The nanobody covered a surface of ribosomal RNA large subunit methyltransferase H formed by β-strands and an adjoining helix and loop. This patch offered small hydrophobic side chains and exposed backbone groups, bordered by charged residues.

Target sequence: MPRLSVLAVSARLPAWAETACAEYARRMPKGYEVARVAVKNDKALRAALPRHARVVALDERGKDCTTRQFADLLKSETAFVIGGPDGLDAAVKREAALVLRLSSLTLPHALAQVVLLEQIYRAASILTGHPYHRE

Starting nanobody: QWQLVESGGGLVQAGGSLRLSCTASGFTISTYAMGWYRQTAGNEREWVAWIFSGGLPFYADSVKGRFTISRDNAKNTVYLQMNSLKPEDTAVYYCAASDGIVTLQGDGAYWGQGTPVTVSS

Folding the sequences together gives this model.
């Protein structure tokens, strides 16, 4: 089973965003559990990066991917990294295996985290055959 | 009442090994992230390791390759196997549990009372 994590540079998400992220994380299909780690700054982010996971950095200048390509990321150990309001440190992006764009439109930091967890949930649901629950 | 009880601490010579245990009561660890922190006098608690409910471990750079975190949900227990111990590993070790997002500072975690570990030269 793949081991998945989301590492985010954030002091704190607004309550609405944290509630949404926690709900998606709770709903993940068995075998696709997502470890959510919050770090204080870019230095702490780099220190927490897992050595064995493929690192996928989120950035507005990153590459687009199809739904199928995104789901393929979940088939191996993957760490998704999202920066604070000022973006990710360049060294993190340089060392990442992939720099991904979630939307052609600019997303606020909090909403970007919610979108990331939703997309992981959607992809995991497709891979396991679980019905996507709409609210 | 929720409790985390650490055990297995003690005095050991440099290069030795210890296995710490942390048993939970009042709740089931199966859906929790479980972790270890350590603290020396006059300093803030330092993150050592976390293990998530799906089994994914995270380690501080200072302990990678020497320490292994594991969990046994049937025994409601998390372990820290500490090998190749150094005098710098001397600290009080605390067990932690989180039912939400993990911060490396340990914000919002539930804590045990700690077990002392001394590594002599």
């Amino acid at each position: 089973m793949p081991r998945l994590s989301v590492l985010a540079v954030s002091a704190r998400l607004p309550a609405w965003a944290e509630t949404a992220c926690a709900e998606y994380a709770r709903r993940m299909p068995k075998g696709y559990e997502v470890a959510r780690v919050a770090v204080k700054n870019d230095k702490a982010l780099r220190a927490a990066l897992p050595r064995h996971a493929r690192v996928v950095a989120l950035d507005e200048r990153g590459k687009d991917c199809t739904t199928r390509q995104f789901a393929d990321l979940l088939k191996s150990e993957t760490a998704f990294v999202i920066g604070g309001p000022d973006g990710l440190d360049a060294a993190v992006k340089r060392e990442a295996a992939l720099v991904l764009r979630l939307s052609s439109l600019t997303l606020p930091h909090a909403l970007a985290q919610v979108v990331l967890l939703e997309q992981i949930y959607r992809a995991a649901s497709i891979l396991t055959g679980h019905p996507y629950h709409r609210e | 009442q929720w409790q985390l009880v650490e055990s297995g601490g003690g005095l050991v010579q440099a290069g030795g090994s210890l296995r710490l245990s942390c048993t939970a009561s009042g709740f089931t660890i199966s859906t929790y992230a479980m972790g270890w922190y350590r603290q020396t006098a006059g300093n803030e608690r330092e993150w050592v390791a976390w293990i998530f409910s799906g089994g994914l471990p995270f380690y501080a750079d200072s302990v990678k390759g020497r320490f292994t975190i594991s969990r046994d949900n049937a025994k409601n227990t998390v372990y820290l196997q500490m090998n190749s111990l150094k005098p710098e590993d001397t600290a009080v070790y605390y067990c932690a549990a989180s039912d939400g997002i993990v911060t490396l500072q340990g914000d919002g975690a539930y804590w045990g009372q700690g077990t002392p570990v001394t590594v002599s030269s």

Residues were numbered sequentially along each chain, without an antibody numbering scheme. At the start, binder Phe52, Leu56 and Phe58 in CDR2 lay over target Arg3, Leu7, Ala35, Val37 and Pro50, while CDR3 ran along target Arg36 to Val39. All structures and effects on binding were computed, and none was tested experimentally. Each round edited the best design so far, called the template.

## Round 1: I101Y + V102I

With I101Y + V102I in CDR3, the design scored far below the template. Binder Ile101 had rested against target Arg36, Val37 and Ala38, while binder Val102 formed backbone hydrogen bonds with Arg36 and Ala38. The variant could not be placed reliably. Added bulk may have disturbed this strand-like pairing, though neither edit was isolated.

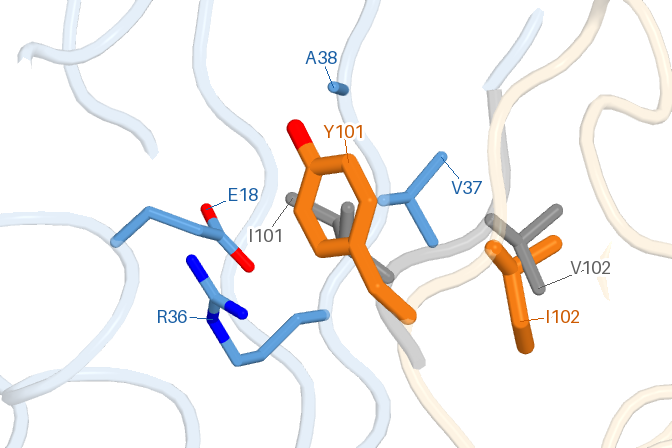
I101Y + V102I beside target Arg36, Val37 and Ala38, with old side chains in gray, new ones in orange and target residues in blue. Here and below, any dashes link polar atoms that lie close in one sampled model; some don't hold up in repeat predictions, and the text doesn't count them.

## Round 2: I101D + T103Y

After I101D + T103Y, the modelled interface deteriorated sharply, leaving no dependable binding pose. Binder Thr103 had only grazed target Ala38. Aspartate probably suited the packing site of binder Ile101 poorly, despite target Arg36 nearby, but the large tyrosine could also have interfered.

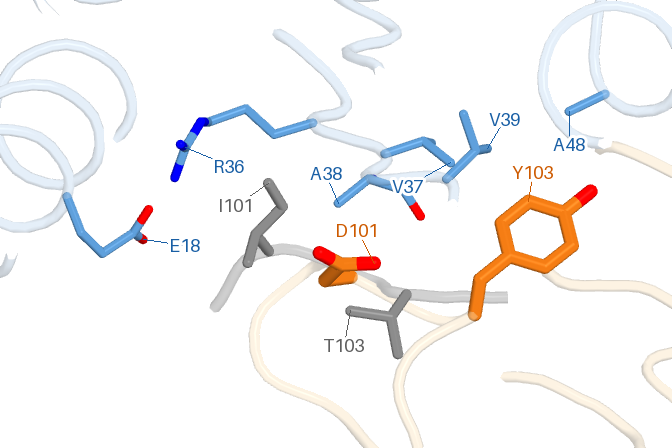
I101D + T103Y laid onto the template's pose, near target Arg36 to Val39.

## Round 3: I101D + V102D

I101D + V102D likewise scored far below the template, and its position on the target was uncertain. Although binder Val102 had bonded through its backbone, its side chain could still matter: β-branched residues favor the extended shape needed for strand pairing, whereas aspartate does not.

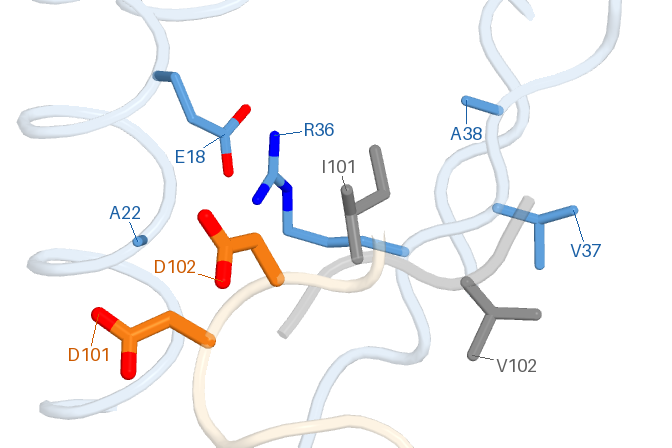
I101D + V102D superposed on the template, with target Arg36, Val37 and Ala38.

## Round 4: A109D

A109D improved the modelled interface and was carried forward. This CDR3 position made no persistent target contact as either alanine or aspartate, so the contacts did not explain the gain.

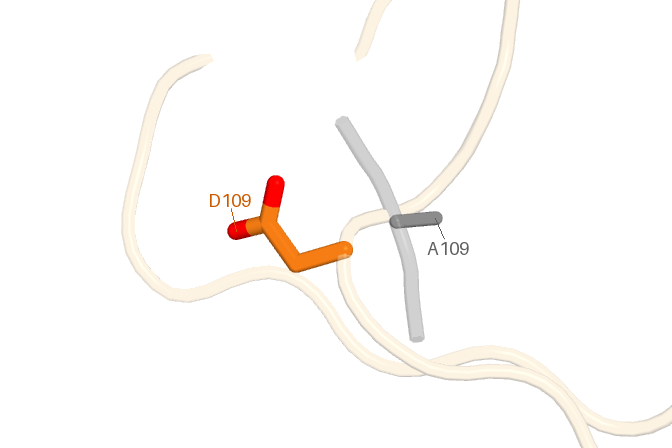
A109D with the old binder laid onto the new pose and no target residue close enough to draw.

## Round 5: Q105N

Q105N, in CDR3, scored far below the new template. Binder Gln105 had lain against target Lys40 and hydrogen-bonded to its backbone. Asparagine kept the amide on a shorter side chain, yet no credible pose emerged. It may have lost that bond without offering anything in return.

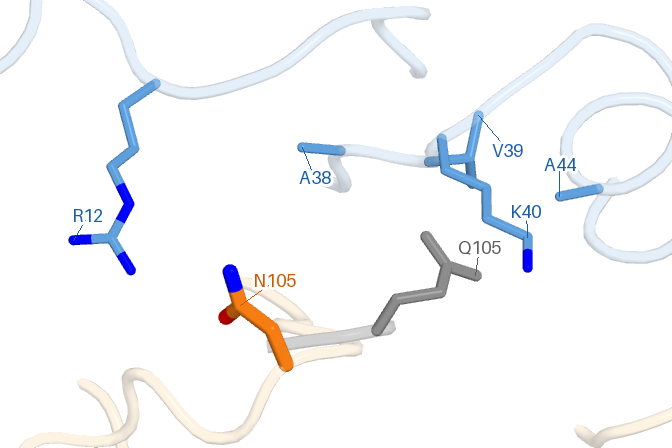
Q105N on the template's pose, near target Val39, Lys40 and Ala44.

## Round 6: G54N + P57T

The CDR2 pair G54N + P57T scored above the template, and both edits were kept. Binder Gly54 had only brushed target Glu33, whereas Asn54 packed against it and hydrogen-bonded to the backbones of target Leu4 and Glu33. Binder position 57 lost its marginal contact with target Arg3, and binder Phe52 and Phe58 lost contact with target Arg36 and Ala35, respectively. The new hydrogen bonds plausibly outweighed these losses, although replacing proline may also have helped.

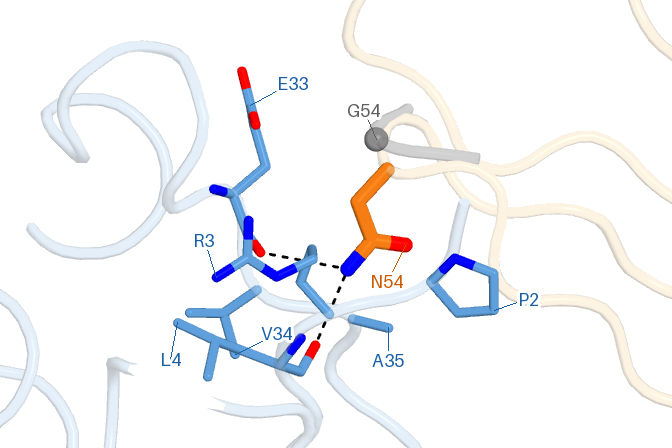
G54N with target Arg3, Leu4, Glu33 and Val34.

## Round 7: N54E + L56D

With N54E + L56D, the modelled interface deteriorated greatly, and the binder had no reliable placement. The edits removed both the hydrogen-bonding amide of binder Asn54 and the Leu56 side chain that had rested on target Pro50. Two new carboxylates near target Glu33 may also have brought repulsion.

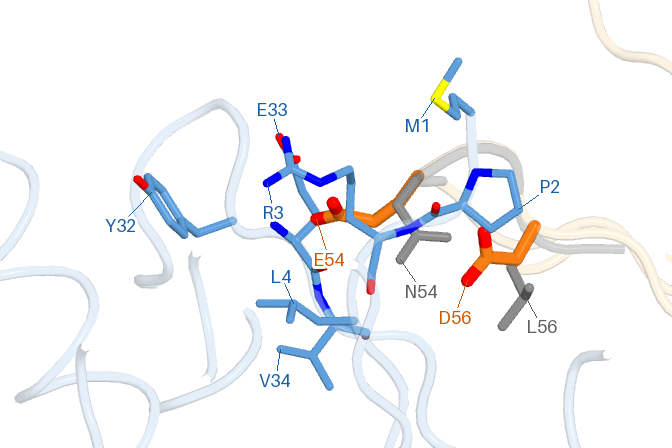
N54E + L56D superposed on the template, near target Arg3, Leu4 and Glu33.

## Round 8: L56D

L56D alone also scored far below the template. Even with binder Asn54 intact, this edit sufficed to leave the pose unresolved. Target Pro50 presumably needed a nonpolar partner here, since burying a carboxylate costs it favorable contact with water.

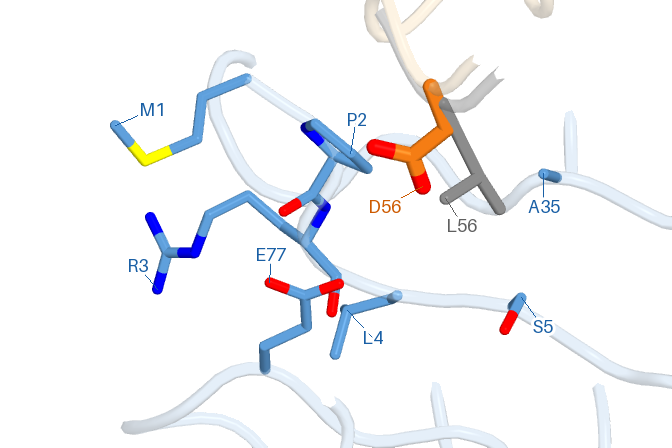
L56D on the template's pose, with target Arg3, Ser5, Ala35 and Glu77.

## Round 9: F58I + G100L

F58I + G100L caused a large deterioration in the modelled interface, with no trustworthy pose. Binder Phe58 had packed against target Val37 and Ala48, while Gly100 in CDR3 had skimmed target Glu18 and Arg36. Leucine may have crowded that site or restricted the loop's backbone, but this round could not separate the edits.

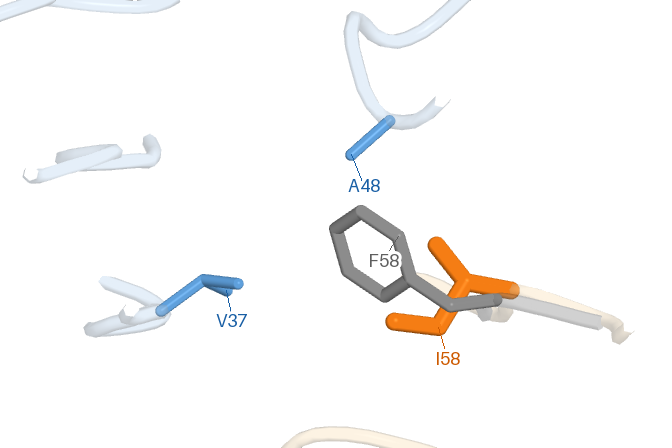
F58I laid onto the template's pose, beside target Val37 and Ala48.

## Round 10: G55K + L56Y

G55K + L56Y, in CDR2, scored far below the template. Binder Tyr56 kept leucine's contact with target Pro50, reached target Arg3, Ser5 and Ala35, and both touched and hydrogen-bonded to target Glu77. These added contacts did not explain the loss. Binder Gly55 had no lasting partner, and Lys55 only grazed Arg3. Losing glycine's flexibility or bringing like charges together may have been costly.

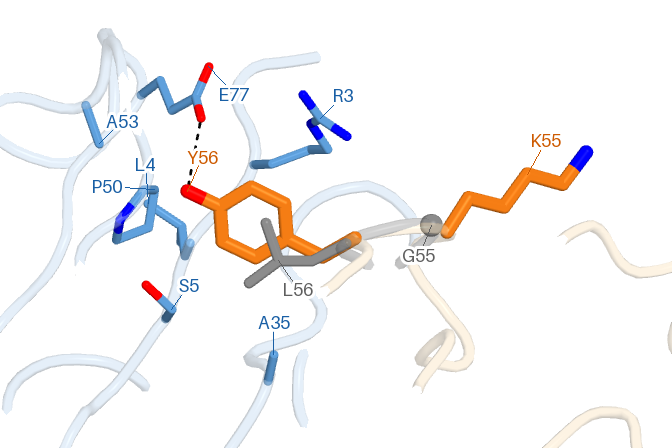
G55K + L56Y among target Arg3, Ser5, Ala35, Pro50 and Glu77.

## Round 11: N54D + I101K

After N54D + I101K, the modelled interface deteriorated severely and the pose became uncertain. Unlike binder Asn54, aspartate cannot donate side-chain hydrogen bonds to the target backbone. Lysine at binder position 101 meanwhile put a positive charge where isoleucine had met target Arg36. Either change could have been responsible.

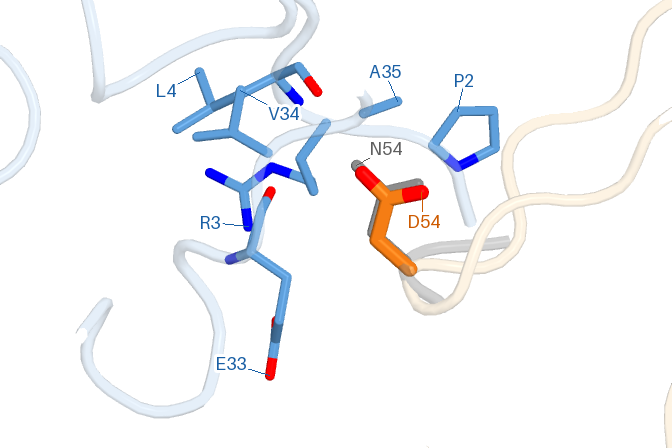
N54D superposed on the template, near target Leu4 and Glu33.

## Round 12: S53Y + I101M

S53Y + I101M scored about level with the template and was not retained. In CDR2, Ser53 had scarcely reached target Glu33, whereas Tyr53 lay against it and hydrogen-bonded to the backbone of target Val34. Binder Met101 preserved the packing on target Arg36 to Ala38 and added target Leu13. Another nonpolar, nonaromatic residue thus seemed tolerable there, although the extra contacts brought no net benefit.

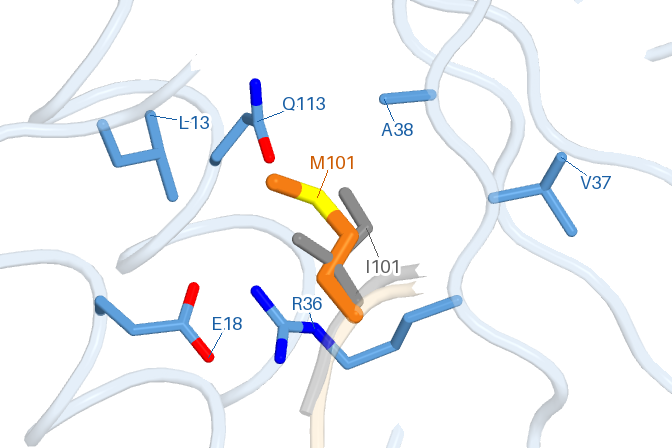
I101M with target Leu13, Arg36, Val37 and Ala38.

## Round 13: N54K + L104T

N54K + L104T scored below the template. Binder Lys54 kept packing and a backbone hydrogen bond with target Glu33, but the bond to target Leu4 disappeared. In CDR3, Leu104 had touched target Val37 and paired with the backbone of Ala38, while Thr104 met target Ala48 instead. The pose shifted: binder Phe52 and Phe58 left Val37, which framework Trp50 now contacted, and Phe58 also exchanged Ala48 for target Ser5 and Ala35. Altering anchors in both loops may have let the binder slide.

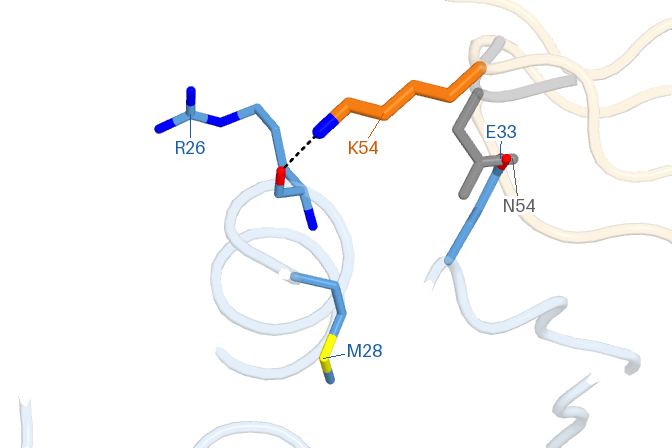
N54K with the old binder laid onto the new pose, near target Arg26, Met28 and Glu33.

## Round 14: I101K + V102R

I101K + V102R scored far below the template, without a convincing pose. Two long, positive side chains replaced the β-branched binder pair that had run along target Arg36 to Ala38. Repulsion from Arg36 and poorer strand pairing were both plausible causes.

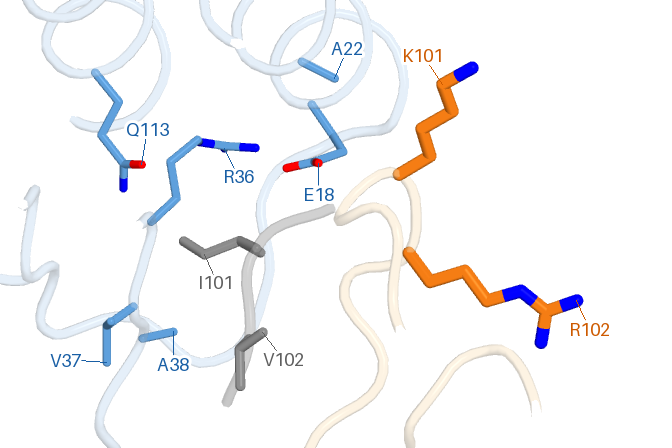
I101K + V102R on the template's pose, with target Glu18 and Arg36 to Ala38.

## Round 15: F58I + Q105D

With F58I + Q105D, the modelled interface improved, and both edits were kept. Binder Ile58 retained the contact with target Ala48 and traded target Val37 for Pro50. Binder Gln105 had by now only brushed target Val39, Lys40 and Ala44, whereas Asp105 settled against Lys40. Charge attraction may have supplied what the similarly sized asparagine lacked in round 5, though neither edit was tested alone. The result also pointed to G100L as the likelier problem in round 9.

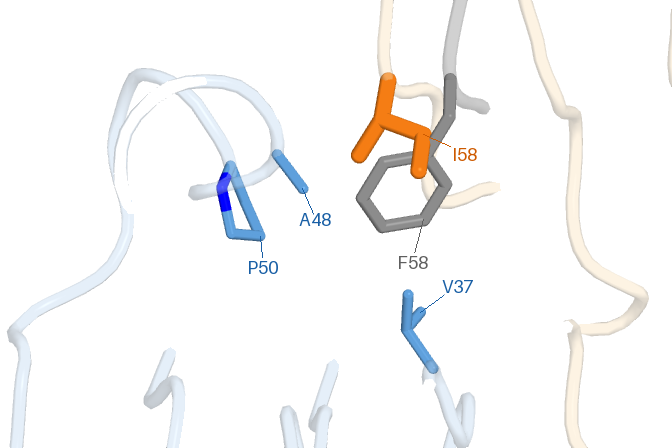
F58I beside target Val37, Ala48 and Pro50.

## The final design and the target's preferences

The best design combined G54N + P57T + F58I + Q105D + A109D. It scored far above the start, and its interface was predicted with confidence.

Final nanobody: QWQLVESGGGLVQAGGSLRLSCTASGFTISTYAMGWYRQTAGNEREWVAWIFSNGLTIYADSVKGRFTISRDNAKNTVYLQMNSLKPEDTAVYYCAASDGIVTLDGDGDYWGQGTPVTVSS

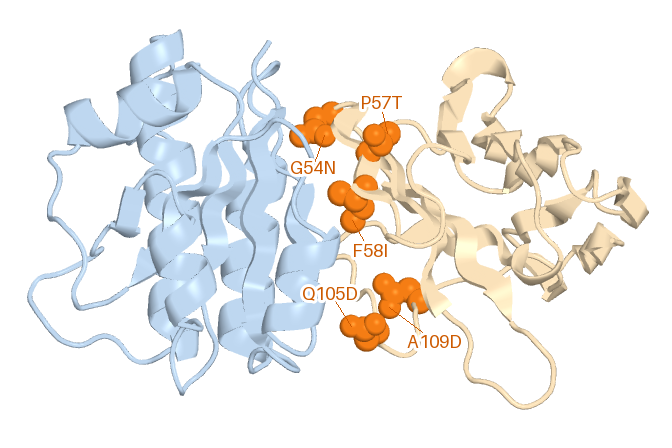
The whole final complex, with the target in pale blue, the binder in pale orange and side chains that differ from the start as orange spheres.

The predictions favored a CDR3 that paired with the target's exposed strand, with binder Val102 and Leu104 supplying backbone hydrogen bonds and Ile101 and Leu104 packing over target Arg36 to Val39. They also favored nonpolar cover from binder Phe52 on target Ala35 and Val37, Leu56 on target Arg3 and Pro50, and Ile58 and framework Trp47 around target Ala48. At the edges, the preferred designs placed an amide, binder Asn54, against the backbone of target Leu4 and Glu33, and an acid, binder Asp105, beside target Lys40.

The clearest binder substitutions to avoid, according to the models, were aspartate at 56 and asparagine at 105. Paired edits also argued against charges at 54, 101 and 102, tyrosine at 101, threonine at 104, and large residues in place of Gly55 or Gly100. Additional contacts alone did not ensure better predicted binding.